# Mutating a nanobody against Lactococcus phosphoglycerate mutase

The target, phosphoglycerate mutase from Lactococcus: MKIYFVRHGKTQWNQERRLQGMTGDSPLLPEALVEIAALGDYLTDIKFDAIFSSPAKRAIDTATILSEHNHAPRDIVRKTELFEWNLGVFEGMLIEEAHQKDPENMAAFRHHPEQFWGNPIGAENLADVYRRFVRFMDWLSKQNYEHVLVVSHGAFLSSTIKLLTGTPIGELRPGGVGLANNTLSIVEYDGETYSLTHWNEKHGR

The starting nanobody binder, numbered sequentially along its chain: QVQLVESGGGLVQAGGSLRLSCAASGFTSRGSLTYWYRQAPGKEREWVAAISSPSDSTEYADSVKGRFTISRDNAKNTVYLQMNSLKPEDTAVYYCYVVTTDDYWGQGTQVTVSA

Here is the predicted structure of the unmutated complex.
Amino acid sequence: MKIYFVRHGKTQWNQERRLQGMTGDSPLLPEALVEIAALGDYLTDIKFDAIFSSPAKRAIDTATILSEHNHAPRDIVRKTELFEWNLGVFEGMLIEEAHQKDPENMAAFRHHPEQFWGNPIGAENLADVYRRFVRFMDWLSKQNYEHVLVVSHGAFLSSTIKLLTGTPIGELRPGGVGLANNTLSIVEYDGETYSLTHWNEKHGR
Amino acid sequence: QVQLVESGGGLVQAGGSLRLSCAASGFTSRGSLTYWYRQAPGKEREWVAAISSPSDSTEYADSVKGRFTISRDNAKNTVYLQMNSLKPEDTAVYYCYVVTTDDYWGQGTQVTVSA
């Protein structure tokens, strides 16, 4: 099975550098729609057996454009397991403002998610995020799909895919380089092992 | 039926060592993430150490780094916490927390470090 993971296109809060997690949301930028359409054209000849998305509108709208640009469009199936990291009371805050309030914990969130402590702010920990990802992946592996499109979020995918495919737990988000908006990452499952074959790839304009 | 059973706690003098065990039954450790947490009386639960399934990579809280070692024996489906150079401030109930398709907490094992 090949699983095509896409981080949703760039949003207003991404542009503003606001924390956009499970409960926060903002619309896709107009230029993001063009970039998503280009990625959709790149994927157009792949017949997806299913298309899954985070229930967040920014992810649903991305998945919808990708499906509409495919020669074999499909309905989008929502999966709550695919939500972005819940950031609790920090949702919608400027990244710099959150860092000033809790510099060590926000540095942990960005670079060492295994050390991030979300409980005081009502946020998820890596364990919570990984549990819902593994639940989704285990369920998905039993569906006998060949090609699957999955649209989700940057903090979620960058930690969960890496951890499942064997990246050391202390190296999930090195150097501040995460998963960019509207990028393709491909995981292959042979019935035993998940292998990361493509990471953070930008296609089209 | 899934169970986590912690063992190896007890009373020890400062500078001593203990080895905690977390034996899992009824699930595979494939794709798992395992934490040791601890909770001292009147304090919030805090993380101590973590180990991931595919890579066997480990991370530690700063307060235990260099003194504690987390490890896994896949044949026994068991995770260990080797605790060396114990201090009175390490006194707590230690919990094993295993994350797979579901999450599982052990019952806890008491560690008491006397001065």
């Amino acid at each position: 099975m090949k699983i095509y993971f896409v981080r949703h296109g760039k949003t207003q809060w991404n542009q503003e550098r606001r924390l956009q997690g499970m409960t926060g949301d903002s619309p896709l930028l107009p230029e993001a729609l063009v970039e998503i359409a280009a990625l959709g054209d790149y994927l157009t000849d792949i017949k997806f057996d299913a298309i899954f998305s985070s229930p967040a509108k920014r992810a649903i709208d991305t998945a919808t454009i990708l499906s509409e640009h495919n020669h074999a469009p499909r309905d989008i199936v929502r999966k709550t397991e695919l939500f972005e990291w819940n950031l609790g009371v920090f949702e919608g805050m400027l990244i710099e403002e959150a860092h000033q309030k809790d510099p060590e914990n926000m540095a942990a969130f960005r670079h060492h998610p295994e050390q991030f402590w979300g409980n005081p702010i009502g946020a998820e920990n890596l364990a919570d995020v990984y549990r819902r990802f593994v639940r989704f992946m285990d369920w998905l592996s039993k569906q006998n799909y060949e090609h699957v499109l999955v649209v989700s979020h940057g903090a979620f995918l960058s930690s969960t895919i890496k951890l499942l495919t064997g990246t050391p737990i202390g190296e999930l988000r090195p150097g501040g380089v995460g998963l960019a908006n509207n990028t393709l990452s491909i995981v292959e499952y042979d019935g035993e092992t998940y292998s990361l074959t493509h990471w953070n790839e930008k296609h089209g304009r | 039926q899934v169970q986590l059973v912690e063992s190896g706690g007890g009373l020890v003098q400062a500078g001593g060592s203990l080895r905690l065990s977390c034996a899992a039954s009824g699930f595979t450790s494939r794709g798992s993430l395992t934490y040791w947490y601890r909770q001292a009386p009147g304090k919030e639960r805090e993380w101590v150490a973590a180990i991931s399934s595919p890579s066997d990579s480990t991370e530690y809280a700063d307060s235990v780094k260099g003194r504690f070692t987390i490890s896994r024996d896949n044949a026994k489906n068991t995770v260990y916490l080797q605790m060396n150079s114990l201090k009175p401030e390490d006194t707590a109930v230690y919990y094993c927390y295993v994350v797979t398709t579901d999450d599982y907490w052990g019952q806890g094992t008491q560690v008491t470090v006397s001065a």

Every structure and binding outcome described here was computed, not measured.

## 1. S55N

S55N in the binder was expected to lower affinity relative to the starting sequence, which remained the working design. In CDR2, S55 had only brushed target G166, T167 and P168. The larger asparagine settled against G166, but binder P54 lost its hold on that residue and binder E59 left target G170. A new hydrogen bond from binder Y97 to target R131 apparently did not compensate.

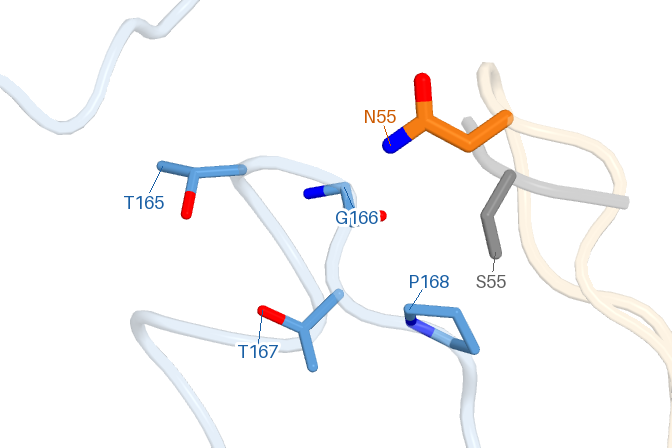
S55N beside target T165, G166, T167 and P168, with the old side chain in gray, the new one in orange and target residues in blue. Only one of the repeated predictions is pictured each time, with dashes for its possible hydrogen bonds; the description keeps to bonds found in a majority of the models.

## 2. S52H

With S52H, the binder was predicted to underperform the working design, and the mutation was dropped. This CDR2 serine had grazed target L163 and I169. Histidine pressed against both and against target Y130, to which it also hydrogen-bonded, while binder P54 lost contact with target G166. The ring may have strained the loop, a reminder that extra contacts need not improve a design.

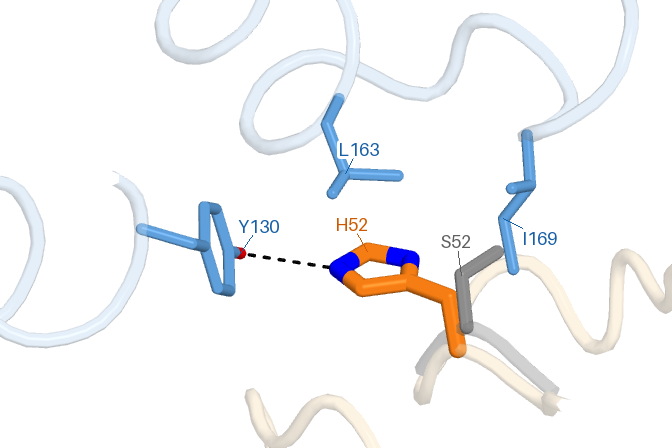
S52H with target Y130, L163 and I169.

## 3. T58S + V99P

In the predictions, T58S + V99P appeared to compromise binding severely, and neither was kept. T58 in CDR2 had been marginally in touch with target I169, whereas V99 in CDR3 had rested against target A127 and R131. The mutant could not be placed reliably on the target. Proline restricts the backbone and removes its hydrogen-bond donor, making V99P a plausible but unproven cause.

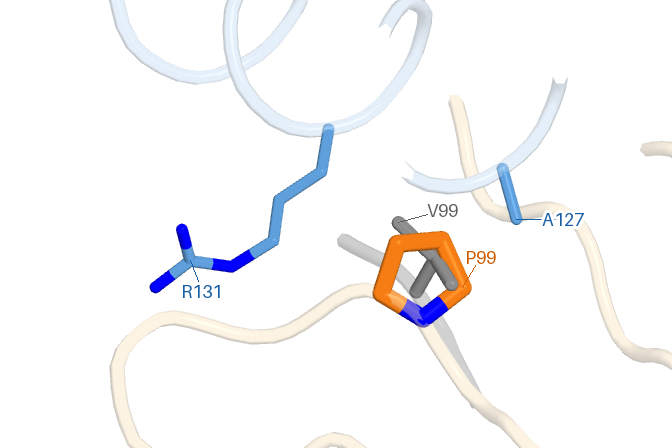
V99P with target A127 and R131.

## 4. T100G

T100G decreased the binder's predicted affinity and was discarded. Threonine and glycine at this CDR3 position both only skimmed target R131 and V134, and binder R30 actually gained contacts with target Y189 and Y194. The contacts therefore did not explain the loss. Threonine may have helped shape the loop in a way that flexible glycine could not.

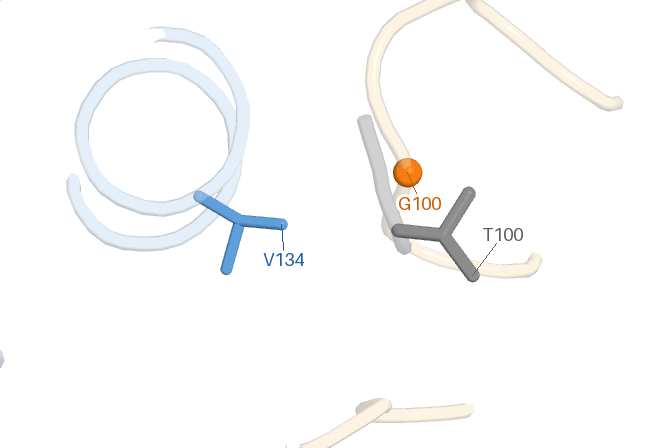
T100G near target V134.

## 5. S57P + T100L

The S57P + T100L mutant was predicted to bind far less strongly and was set aside. S57 in CDR2 had lain against target P168 and hydrogen-bonded to the backbone of target I169, while T100 had been peripheral. No trustworthy binding arrangement emerged. Proline cannot donate a hydrogen bond, but leucine could also have disturbed CDR3.

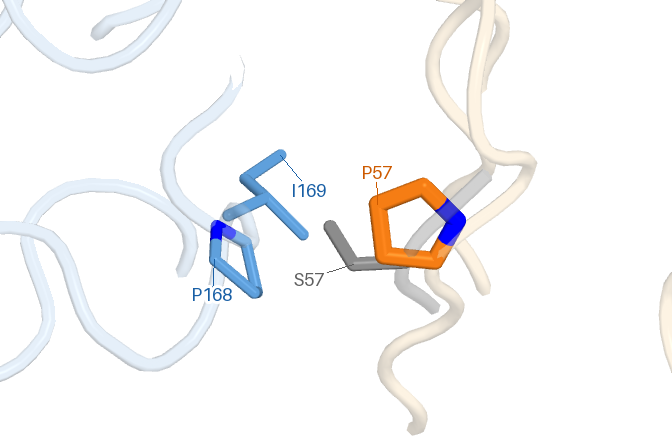
S57P with target P168 and I169.

## 6. V99K + D103N

For V99K + D103N, the predicted outcome was looser binding, so the working design stood. Both CDR3 residues had contacted target R131, and the binder now shifted away from that arrangement. K99 hydrogen-bonded to the backbone of target Q115 and F116 and lay against target W117 and N125, while N103 also met W117.

Binder R30 gained a salt bridge to target D138, but binder G31 lost its backbone hydrogen bond to target Y130, and binder Y35 and Y37 left target A127 and W117. Adding a positive charge and removing a negative one beside an arginine may have driven the move.

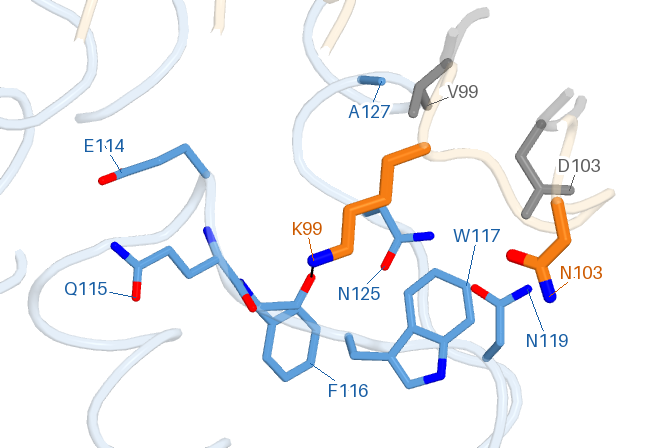
V99K + D103N with target E114, Q115, F116, W117, N119, N125 and A127, the old binder laid onto the new pose.

## 7. L33M

L33M was expected to lower affinity sharply and was not retained. L33 in CDR1 had nestled against target L126, A127 and Y130, a largely hydrophobic patch. With methionine, the model found no convincing complex. Since both side chains are nonpolar, the patch may depend on leucine's compact, branched shape.

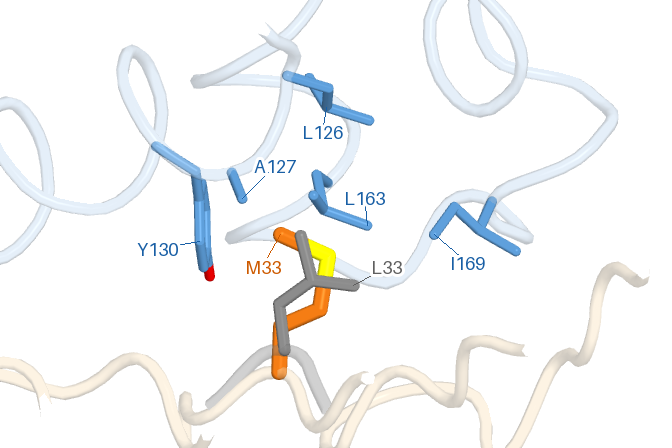
L33M among target L126, A127, Y130, L163 and I169.

## 8. P54L

With P54L, the binder was predicted to outbind the working design, and this mutant took its place. The CDR2 proline had sat against target G166. Leucine reached target L164 instead, and binder T101 gained contact with target V134. Pairing two leucines plausibly buried more hydrophobic surface, although removing proline may also have relaxed the loop.

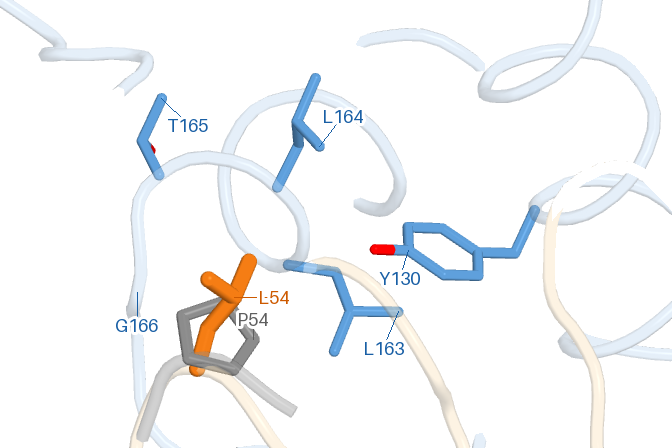
P54L with target Y130, L163, L164, T165 and G166.

## 9. T58S + T101A

T58S + T101A appeared to boost predicted binding, and both entered the working design. Position 58 stayed at the fringe of target I169. In CDR3, A101 kept threonine's contacts with target V134 and R135, including the backbone hydrogen bond to R135, but no longer reached target D138. Alanine may have fitted this helix more comfortably, though the pair alone could not assign credit. Tolerance of T58S here also pointed toward V99P as the problem in mutant 3.

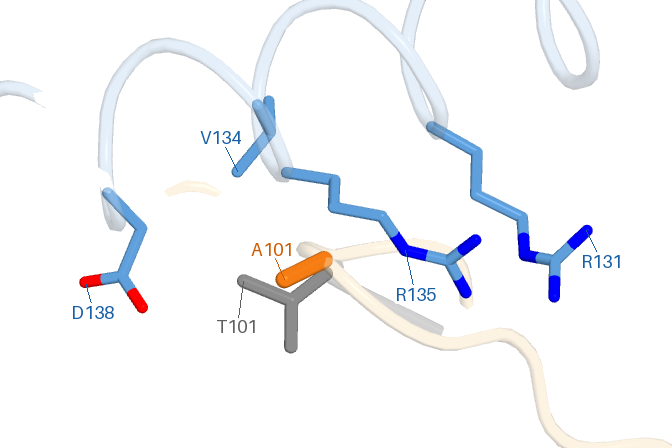
T101A with target R131, V134, R135 and D138.

## 10. R30K + D103T

The R30K + D103T change decreased modelled affinity and was rejected. In CDR1, K30 preserved arginine's hydrogen bond to the backbone of target E192 and added close contact with that residue. T103 still touched target R131 but could not form the salt bridge that D103 made in the working design. Binder A101 also lost its hydrogen bond to target R135. Weaker anchoring of CDR3 was the likelier explanation.

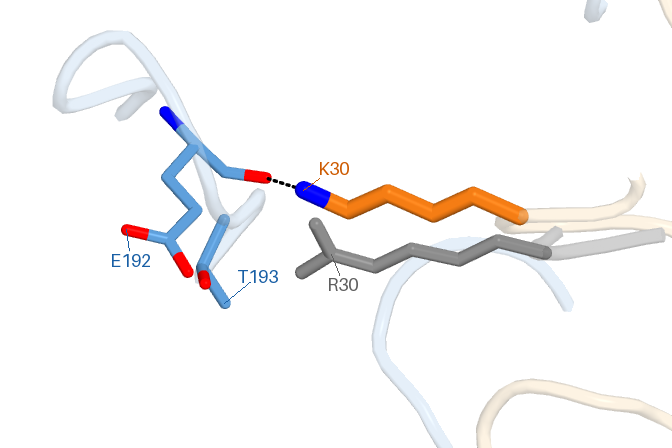
R30K near target E192 and T193.

## 11. E59K + V99I

The E59K + V99I mutant was predicted to bind much less strongly and went no further. E59 in CDR2 had sat close to the like-charged target E114, so lysine might have seemed a natural remedy. K59 kept the contacts with target E114, I169 and G170 but formed no salt bridge. I99 added target Y130 to valine's contacts.

Elsewhere, binder G31 lost its hydrogen bond to Y130, binder Y35 lost its bond to the E114 backbone, and binder L33 left target L126. Isoleucine may have crowded Y130, but either mutation could have been responsible.

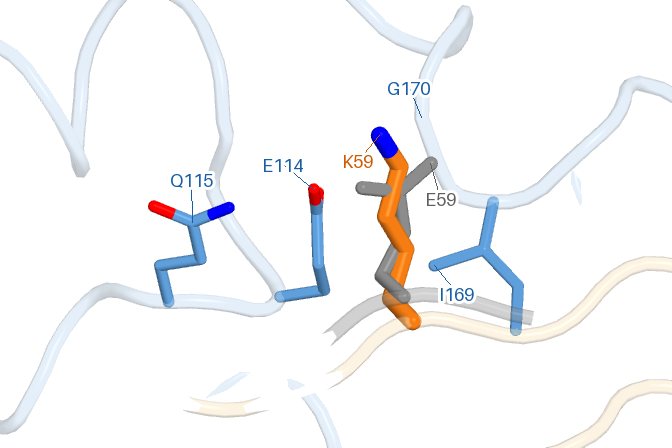
E59K with target E114, Q115, I169 and G170.

## 12. S55D + T100V

For S55D + T100V, the prediction was far looser binding, and both were abandoned. S55 had by now settled against target G166, whereas aspartate only skirted target G166 through P168. V100, like threonine, hardly met the target. Binder L33, Y35 and A101 lost interactions with target L126, E114 and V134, respectively. An unpartnered charge at 55 or a missing hydroxyl at 100 may have been costly, but the contacts did not settle it.

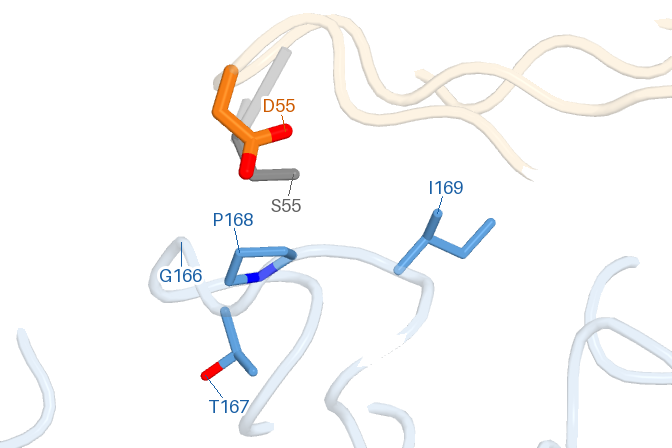
S55D with target G166, T167, P168 and I169.

## 13. S58T

S58T was expected to leave affinity essentially intact, and the working design kept serine. The restored threonine made no lasting target contact, where serine had grazed target I169. Because this reversal cost nothing evident, T101A probably supplied the gain in mutant 9. The links from binder L33 to target L126 and binder Y35 to target E114 vanished here too, so their loss alone could hardly explain mutants 11 and 12.

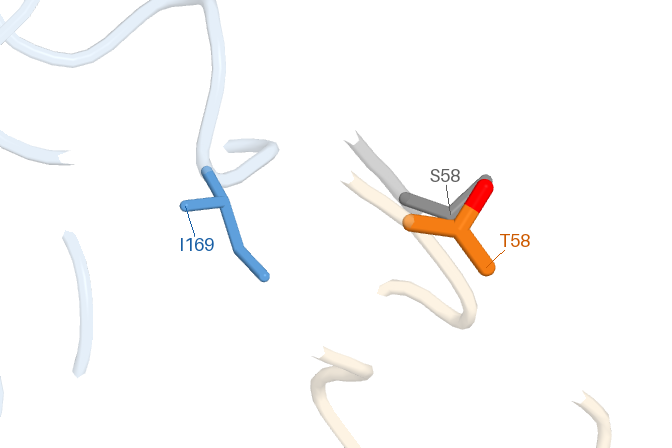
S58T near target I169.

## 14. S55T

With S55T, the binder was predicted to track the working design closely, so serine stayed. Threonine kept the contact with target G166 and extended to target P168. Gains elsewhere, including binder W47 against target W117, came with losses such as binder A101 leaving target V134. Another small, uncharged polar residue seemed to serve equally well.

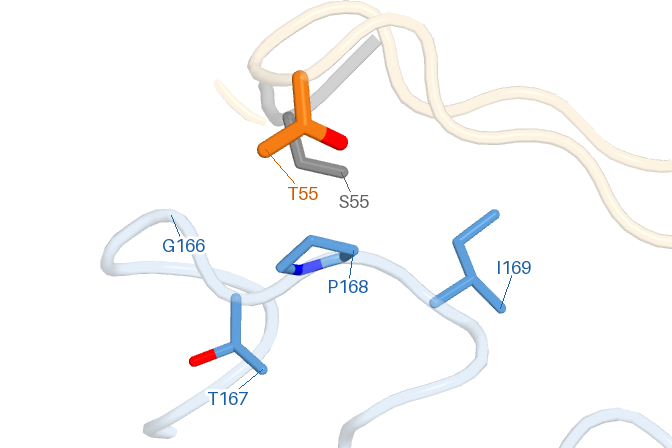
S55T with target G166, T167, P168 and I169.

## 15. T34I + S55N

T34I + S55N appeared to boost computed binding, and the mutant became the working design. Position 34 in CDR1 had no stable target contact as either residue. N55 hydrogen-bonded to the backbone of target G166, where serine had simply rested. Binder Y60 gained a backbone hydrogen bond to target Q115, and binder W47 and S52 met target W117 and I169, although the Y35 bond to target E114 and the A101 contact with target V134 were lost.

S55N alone had lowered predicted affinity in mutant 1. Its new neighbor L54 may have changed the loop geometry, or I34 may have helped from within the nanobody. Neither mutation could be credited separately.

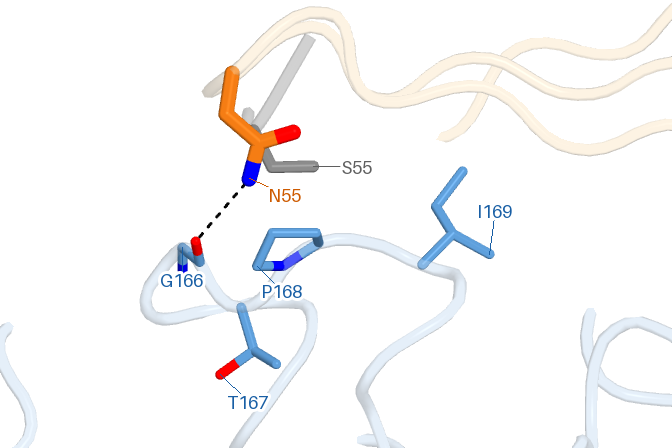
S55N with target G166, T167, P168 and I169.

## 16. R30K + G31R

The R30K + G31R change did not appreciably alter predicted affinity and was not adopted. K30 traded arginine's hydrogen bond to target Y189 for a salt bridge with target E192. R31 preserved the backbone hydrogen bond to target Y130, lay against target L164 and Y194, and hydrogen-bonded to the E192 backbone. The cost of immobilizing a long, charged side chain may have offset these additions.

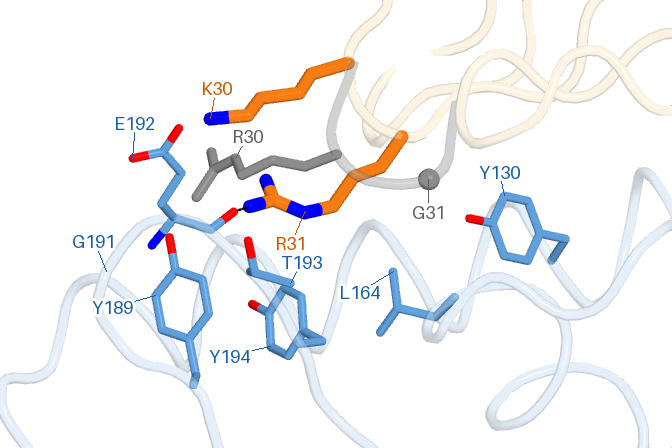
R30K + G31R with target Y130, L164, Y189, G191, E192, T193 and Y194.

## 17. L54Y + S57W

The L54Y + S57W mutant was predicted to bind far more weakly and was discarded. L54 now only lightly touched target L163 through G166, while S57 still held target P168 and the I169 backbone. The model gave no dependable placement for the mutant. Two bulky aromatics may have overfilled the space beside CDR2, and tryptophan also removed serine's hydroxyl.

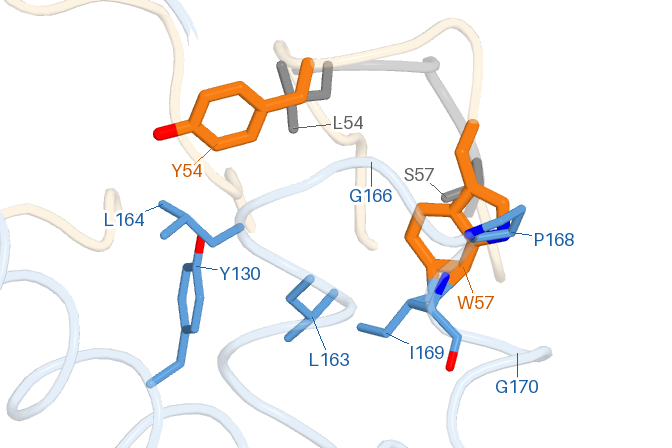
L54Y + S57W with target Y130, L163, L164, G166, P168, I169 and G170.

## The final design and what the target favors

The best design was mutant 15, which carried T34I + P54L + S55N + T58S + T101A. It had a confidently modelled interface and was predicted to bind far better than the starting nanobody.

Its sequence: QVQLVESGGGLVQAGGSLRLSCAASGFTSRGSLIYWYRQAPGKEREWVAAISSLNDSSEYADSVKGRFTISRDNAKNTVYLQMNSLKPEDTAVYYCYVVTADDYWGQGTQVTVSA

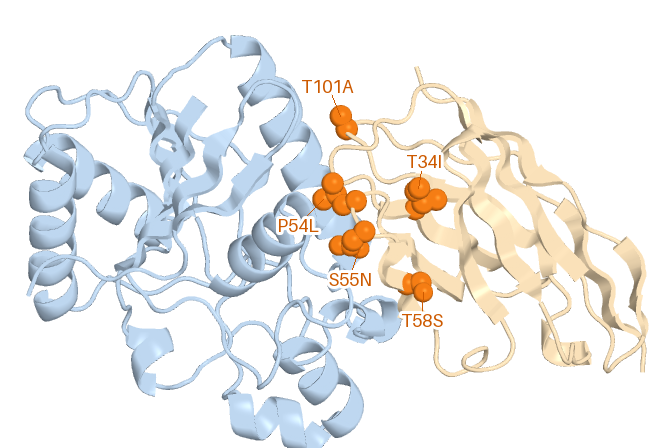
The final complex, with the target in pale blue, the binder in pale orange and side chains that differ from the start as orange spheres.

The predictions favored compact hydrophobic residues around target Y130: binder L33 against Y130 and I169, and binder V99 against Y130 and R131. Binder G31 bonded to Y130 through its backbone, which may explain why arginine was tolerated there. Along the target's R131 to R135 helix, they favored a small alanine at binder 101 and an acidic D103 to pair with R131.

Beside target L163 through G170, they favored leucine at binder 54, serines at 52 and 57, and an uncharged polar residue at 55, with asparagine preferred only in the company of L54 and I34. Binder 58 accepted serine or threonine. Binder W47 against target Q115 and W117, and binder R30 beside target Y189 and E192, extended the interface.

The predictions disfavored methionine at binder 33, histidine at 52 and glycine at 100. With less certainty, because the mutations came in pairs, they also argued against replacing S57, V99 or D103, putting other residues at 100, placing tyrosine at 54 or aspartate at 55, and reversing the charge of E59.